Shaping a nanobody against CobY

The target is a predicted adenosylcobinamide-phosphate guanylyltransferase, CobY, from the TACK group of archaea: MNVIIMAGGRGSRLGYLEKPLVEVCGRPMVDGVLRAAAAVEEPILCTSPFVPNVERLYCGSLRCVRGSGDYVSDLGTALEAVGVPALVLPADMPFLDHGIRELRRFVDMALESRAQVITLNVCRHGRCYQPGVSVFRMPSGEWEDIHILWRAALMDVDDPGDLEEARGYCGITEEGRPEG

The starting binder is a 125-residue nanobody: EVQLQASGGGFVQPGGSLRLSCAASGYTDRILGYGWFRQAPGKEREFVSAINLVLGPSTYYADSVKGRFTISRDNSKNTVYLQMNSLRAEDTATYYCAPRGPGVRSSSTSGLDYWGQGTQVTVSS

Predicted complex (target, then binder):
């Protein structure tokens, strides 16, 4: 199973920061994703001209595929360069290394699916979102959604409110506490 | 964040046609594709059609609608259509569109949070 981390997007909702390098609990967010990915397979990092510091810090030791910064076209380029089946991960799940059991279960379910693209949905209080975790068994095809209950290990960080919430979980590193 | 609004449903006689629209709003630059699904009363939700955008557009259809339904996308993006021809009574259902991609969220008005609101298609004489 190839592993691709999509790290080339602009961090416009967090200012013009390179979002993968935004720190949560004393480390860049991408570090949690990299550690989780390594539990499956050594990852390939998809970058862009918008993340020169990500490239400087990580592409000397990891294989990188440079895209344009357009998410959809960059994913296509990465899948062609890397091959399927591939696990695709975002760069903004700071605690994913504490959700490796959930990630492995998702991969197992995805590989048993008859669909070509299997997408993780994380659900909290009857609302669901897609953090950008998918298995591509083929570059395109019929989609299947897999739904799991939210845990702090699975949170993504898109805006300043998410960042504040994430920083509230420092010191709770295995599972999120039950929500009230 | 991303919300989908399905529209264009209605009442039609067998053999008639309808065109459904799915308009995406919000932060849409990461949408990888769109799917149409339907649910008749007392039945499970079923796949109807999909368009995927990764590595160029590609389309897929359930066997029950192949040759009668056509999914298409506006070149200006963020709007997908389902052209439904030769409609039959068994096509009667609530039709939902669902996007795929990072940042996609559902919002609830009916308890089917990640599917959003649908549009009713009724095929009857």
């Amino acid at each position: 199973m190839n592993v691709i981390i999509m790290a080339g997007g602009r961090g416009s909702r967090l200012g013009y920061l390179e979002k993968p390098l935004v720190e949560v609990c004393g480390r860049p967010m991408v570090d949690g994703v990299l550690r989780a990915a390594a539990a499956v397979e050594e990852p390939i990092l998809c970058t862009s001209p918008f993340v020169p510091n990500v490239e400087r810090l990580y592409c000397g030791s990891l294989r990188c595929v440079r895209g344009s910064g357009d998410y959809v076209s960059d994913l296509g380029t990465a899948l062609e360069a890397v091959g399927v089946p591939a696990l695709v991960l975002p760069a903004d799940m700071p605690f994913l290394d504490h959700g490796i059991r959930e990630l492995r279960r998702f991969v197992d379910m995805a590989l048993e699916s008859r669909a070509q693209v299997i997408t993780l949905n994380v659900c909290r209080h009857g609302r669901c979102y897609q953090p950008g975790v998918s298995v591509f068994r083929m570059p395109s095809g019929e989609w299947e959604d897999i739904h799991i209950l939210w845990r702090a290990a699975l949170m993504d960080v898109d805006d300043p409110g998410d960042l504040e919430e994430a920083r509230g979980y420092c010191g709770i590193t295995e599972e999120g506490r039950p929500e009230g | 964040e991303v919300q989908l609004q399905a529209s264009g449903g209605g009442f039609v006689q067998p053999g008639g046609s309808l065109r459904l629209s799915c308009a995406a709003s919000g932060y849409t630059d990461r949408i990888l594709g769109y799917g149409w699904f339907r649910q008749a009363p007392g039945k499970e939700r079923e796949f109807v059609s999909a368009i995927n955008l990764v590595l160029g557009p590609s389309t897929y259809y359930a066997d029950s609608v192949k040759g009668r339904f056509t999914i298409s996308r506006d070149n200006s993006k963020n709007t997908v259509y389902l052209q439904m021809n030769s409609l039959r009574a068994e096509d009667t259902a609530t039709y939902y569109c669902a996007p795929r991609g990072p940042g996609v969220r559902s919002s609830s008005t009916s308890g089917l949070d990640y599917w959003g609101q649908g549009t009713q298609v009724t095929v009857s004489s």

Numbering runs sequentially along each chain, with no antibody scheme. All structures and binding outcomes here are computational estimates, and none has been measured.

The site on the target includes a helical patch around Tyr71, a strand running from Arg127 to Gln130, and a stretch from Pro139 to Asp145 that carries Trp143. The nanobody's CDR1 lies against the helical patch, CDR2 reaches Ser140 and Gly141, and CDR3 pairs its backbone with the strand. Each mutant is made from the running best and compared with it.

R30W/I31Y is worth a look, because it is predicted to impair binding. In CDR1, Arg30 rests on the target's Tyr71, close to the like charge of the target's Arg13. Tryptophan removes that charge and still meets Tyr71, while position 31 only grazes the target's Val72 before and after. The binder gains hydrogen bonds elsewhere, but its Leu32 loses contact with Val72. Neither replacement can be blamed alone, and both are dropped.

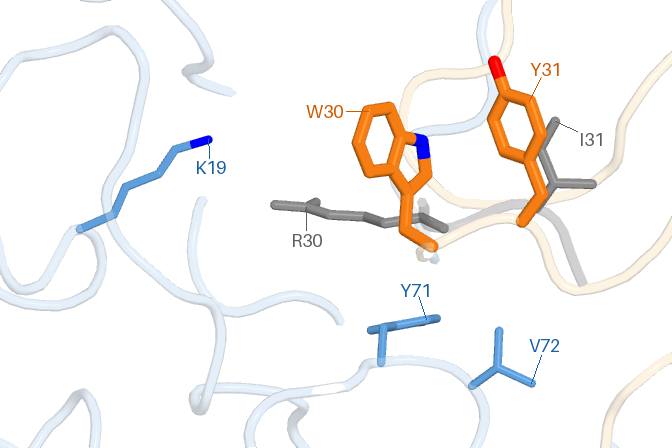
R30W/I31Y near the target's Lys19, Tyr71 and Val72, with old side chains in gray, new ones in orange and target residues in blue. Dashes in these pictures mark polar contacts in a single prediction; the text counts only contacts that most of the models share.

G101S leaves the binder's modelled hold on the target looser. Gly101 in CDR3 makes a backbone hydrogen bond to the target's Gln130, whereas serine finds no stable contact. Glycine can adopt backbone angles that other residues resist, which may matter here.

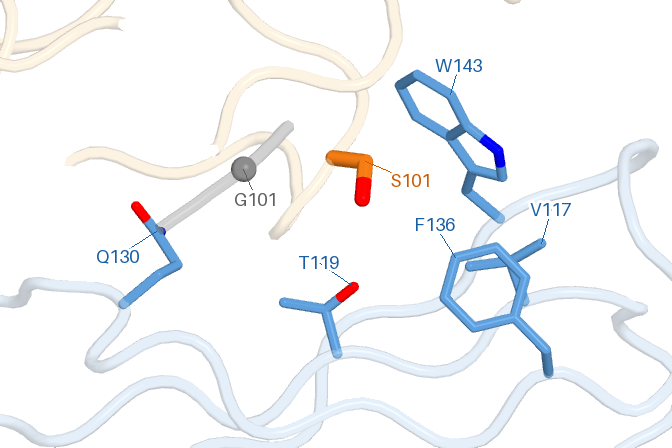
G101S with the target's Thr119, Gln130, Phe136 and Trp143.

The L55R mutation leaves predicted affinity about the same. Leu55 in CDR2 sits against the target's Gly76, Glu80 and Pro139. Arginine keeps those contacts and adds a salt bridge to Glu80. But the binder shifts, gaining salt bridges elsewhere while losing contacts with the target's Val72, Tyr71 and Gln130. The gains and losses may cancel, and leucine stays.

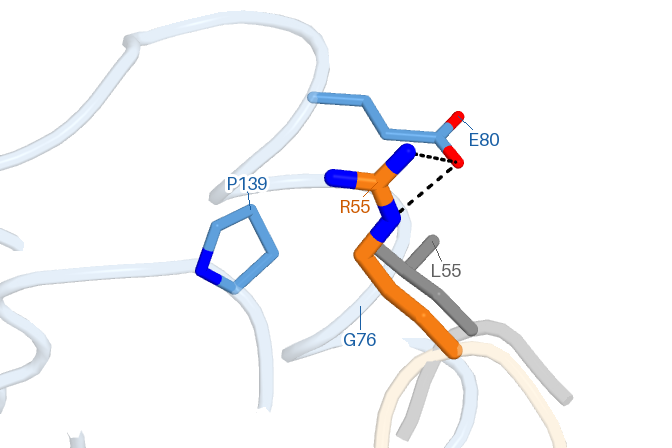
L55R beside the target's Gly76, Glu80 and Pro139.

N52V/G103S appears to impair binding in the model. Valine still touches the target's Ser140 and Trp143, but its side chain cannot make Asn52's hydrogen bond to the backbone of Gly141. In CDR3, serine loses Gly103's backbone pairing with the target's Gln130, and the bond from the binder's Gly101 goes too. Either replacement could be responsible.

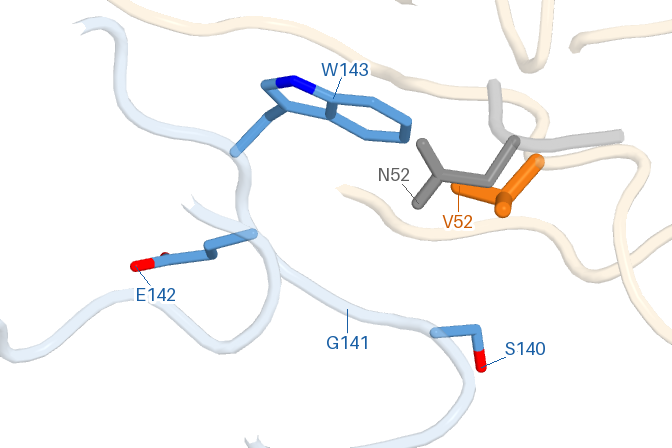
N52V with the target's Ser140, Gly141, Glu142 and Trp143.

P102A/S106N is worth a look, because it improves predicted binding. Pro102 touches the target's Tyr71 and Gly132, and alanine keeps only Tyr71. Asn106 preserves serine's backbone pairing with the target's Cys128. The visible gain lies between the two replacements, where the binder's Arg105 now forms salt bridges with the target's Asp156 and Asp162. CDR3 may have settled differently, though neither replacement is tested alone. This mutant becomes the running best.

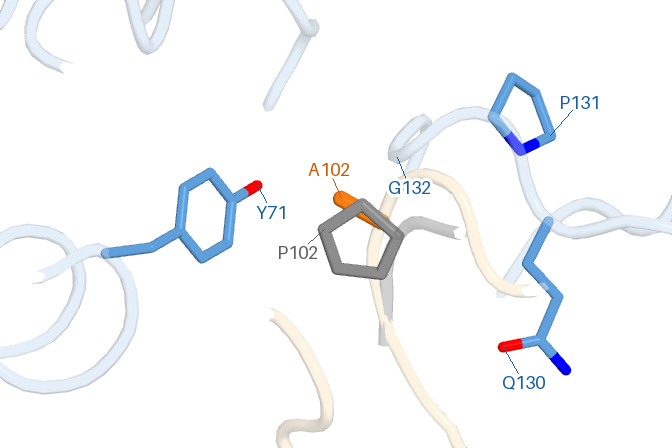
P102A among the target's Tyr71, Gln130, Pro131 and Gly132.

G35S/R105I leaves the computed hold roughly as it was. Serine brushes the target's Trp143, where Gly35 had no lasting contact. Isoleucine gives up Arg105's salt bridges to the target's Asp156, Asp158 and Asp162, keeps the contact with Tyr129 and adds one with Arg127. Packing may make up for the lost charge, or Ser35 may compensate. The pair is not carried forward.

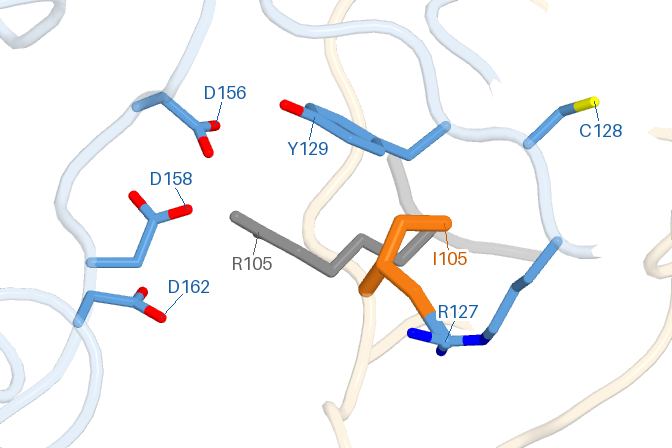
R105I with the target's Arg127, Tyr129, Asp156, Asp158 and Asp162.

The I31T mutation compromises predicted affinity. Both side chains make only glancing contact with the target's Val72, so the contacts do not explain the result. Tyrosine here was also part of a weaker mutant, so perhaps isoleucine helps CDR1 hold its shape.

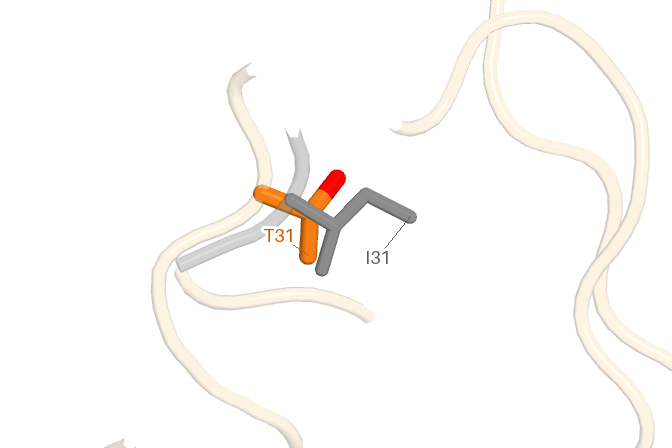
I31T, with no target residue close enough to be drawn.

R30H/V104Y appears to weaken modelled binding. Histidine stays on the target's Tyr71 and removes the positive charge that Arg30 now holds near the target's Lys19. Tyrosine loses Val104's backbone pairing with the target's Gln130 and makes no reliable contact in return. That lost pairing is a plausible cause, but the two replacements cannot be separated.

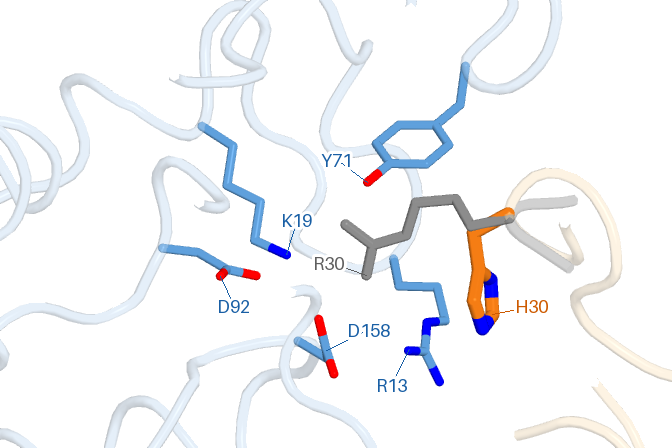
R30H with the target's Arg13, Lys19, Tyr71, Asp92 and Asp158.

R30L is worth a look, because it is expected to impair binding. Leucine also keeps the contact with Tyr71 and removes the like charge near Lys19, this time with no second replacement involved. Arginine therefore seems to offer more than any repulsion costs. The target's Asp92 and Asp158 are nearby, and a long, positive side chain may benefit from them.

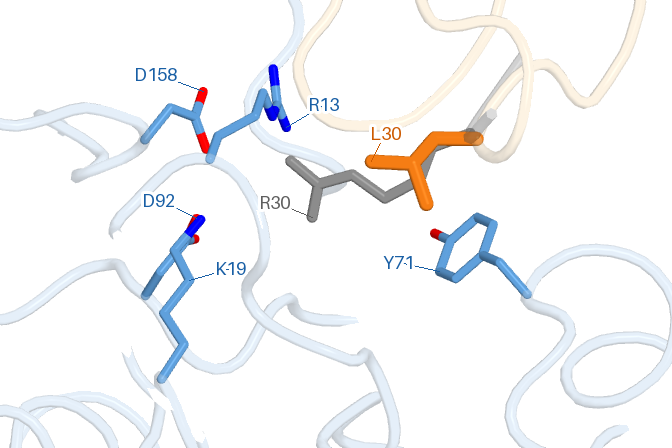
R30L with the target's Arg13, Lys19, Tyr71, Asp92 and Asp158.

G33R leaves the predicted grip about where it was. Gly33 in CDR1 hardly reaches the target's Trp143, while arginine lies against it. Arginine often pairs well with aromatic rings, but the added contact brings no clear benefit, and the replacement is set aside.

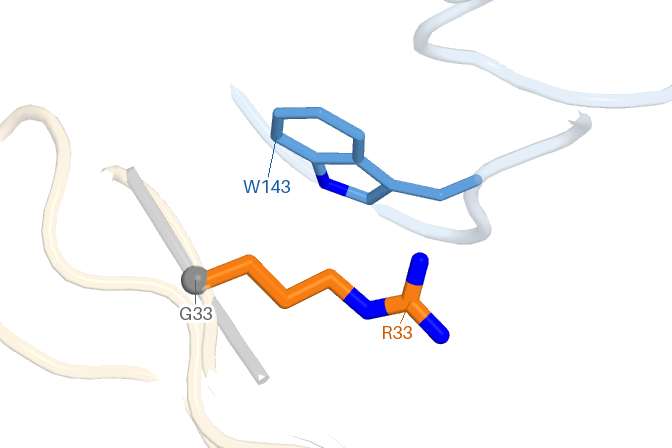
G33R next to the target's Trp143.

The V104I mutation boosts computed affinity. Isoleucine keeps valine's backbone pairing with the target's Gln130 and also presses its side chain against that residue. Both residues are beta-branched and suit an extended backbone, so the extra carbon probably adds packing without the disruption seen with tyrosine. The running best now includes Ile104.

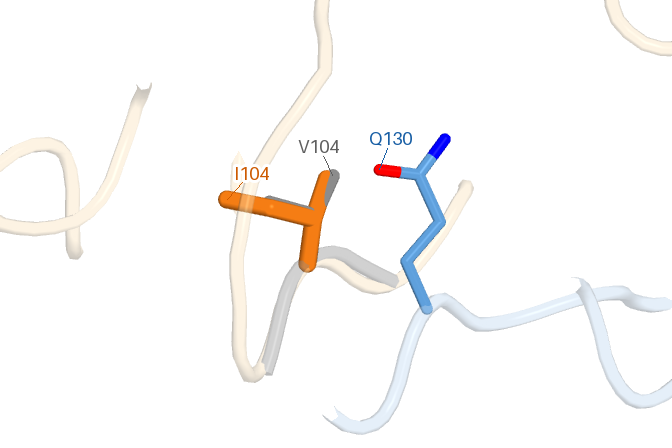
V104I beside the target's Gln130.

D29P/R30T appears to impair predicted binding severely. Proline loses Asp29's light contact with the target's Tyr71 and Val72, and threonine only skims the Tyr71 ring that Arg30 lay against. A hydrogen bond from the binder's Asp113 to the target's His147 also disappears. Every mutant lacking Arg30 has fared worse, and proline may add to the damage by constraining CDR1.

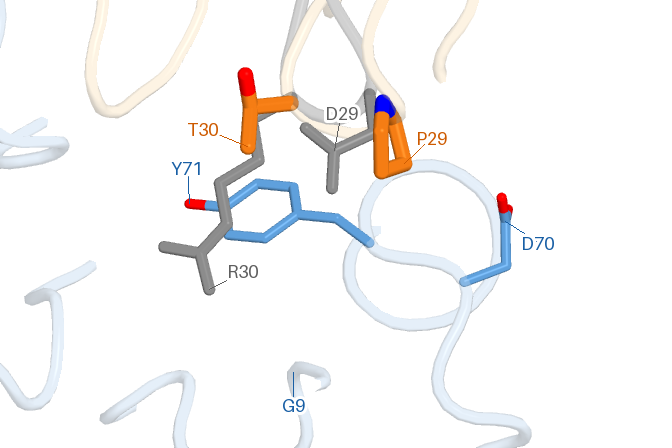
D29P/R30T near the target's Gly9, Asp70 and Tyr71.

G33Q is worth a look, because it improves modelled binding. Glutamine settles against the target's Trp143, which glycine scarcely touched. The binder's Leu32 joins it there as Ala50 lets go, and the binder's Arg100 trades packing on the target's Thr119 for packing on Asp145. Arginine at position 33 also reached Trp143 without a gain, so contact alone seems insufficient. A shorter, neutral side chain may fit better among these neighbors. Gln33 joins the running best.

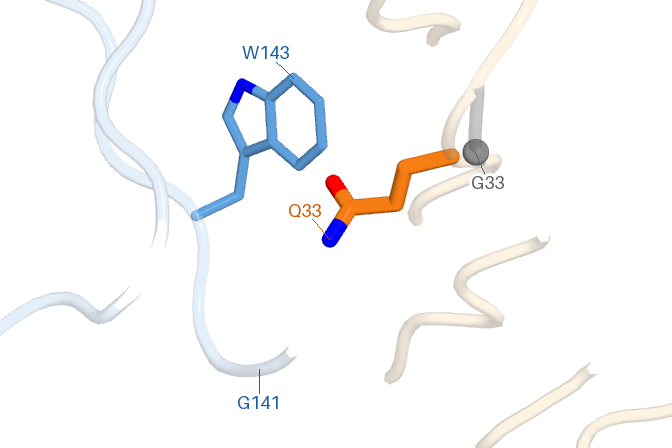
G33Q with the target's Gly141 and Trp143.

G101N/A102M leaves the predicted hold far looser. Asn101 keeps the backbone hydrogen bond to the target's Gln130, but methionine loses Ala102's contact with Tyr71. The binder's Pro99 also loses its bond to Gln130, and Arg100 its packing on the target's Asp145. Together, the larger side chains may be too much for this part of CDR3.

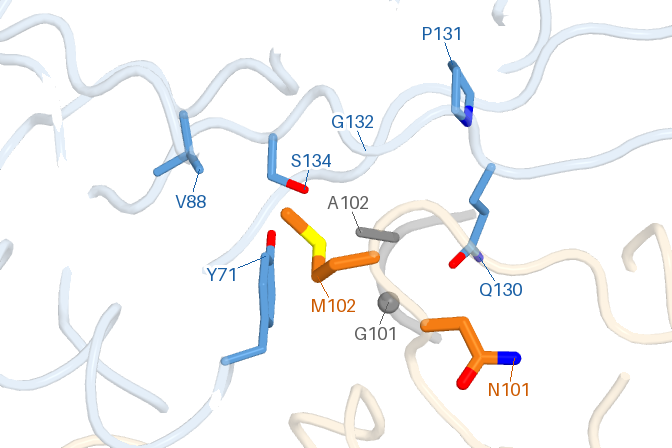
G101N/A102M with the target's Tyr71, Gln130, Pro131 and Gly132.

The G103I mutation sharply compromises computed affinity. Isoleucine gains packing on the target's Tyr71 and Gly132, but loses glycine's backbone pairing with Gln130, and the bond from the binder's Pro99 goes with it. Serine here lost the same pairing, which suggests that a side chain at this position keeps the two backbones from aligning.

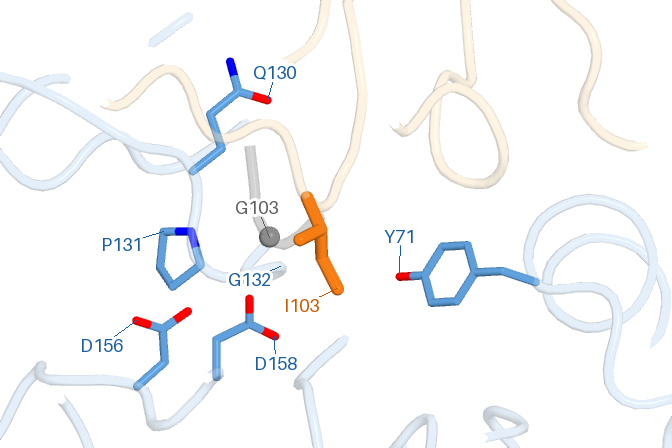
G103I with the target's Tyr71, Gln130, Pro131 and Gly132.

The best design overall carries G33Q/P102A/V104I/S106N. It is predicted to bind far better than the starting nanobody, and its interface is modelled with confidence. Its sequence is: EVQLQASGGGFVQPGGSLRLSCAASGYTDRILQYGWFRQAPGKEREFVSAINLVLGPSTYYADSVKGRFTISRDNSKNTVYLQMNSLRAEDTATYYCAPRGAGIRNSSTSGLDYWGQGTQVTVSS

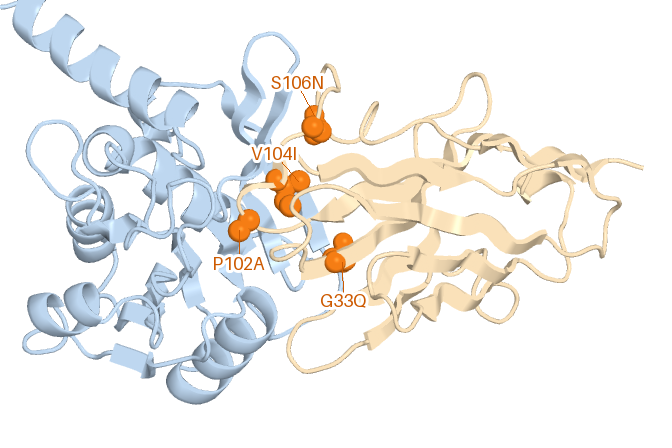
The final complex, with the target in pale blue, the binder in pale orange and the side chains that differ from the start as orange spheres.

The predictions favor a binder whose CDR3 backbone stays hydrogen-bonded to the target's Gln130. That means glycine at 101 and 103, a compact residue such as alanine at 102 (tested together with Asn106), and isoleucine at 104. In CDR1, they favor Ile31, glutamine at 33 against the target's Trp143, and arginine at 30, which in the final model lies on the target's Tyr71 and forms a salt bridge with Asp158.

The binder's Leu32 and Leu55 supply hydrophobic packing, while Asn52, Ser58 and Tyr60 hydrogen-bond to the target's Ser140 and Gly141. The binder's Arg100 pairs with Asp145 and its Arg105 with the aspartates at 156, 158 and 162, although positions 55 and 105 appear open to other chemistry. The predictions argue against adding bulk along positions 101 to 103, trading backbone hydrogen bonds for side-chain contact, and removing Arg30 merely because it sits near other positive charges.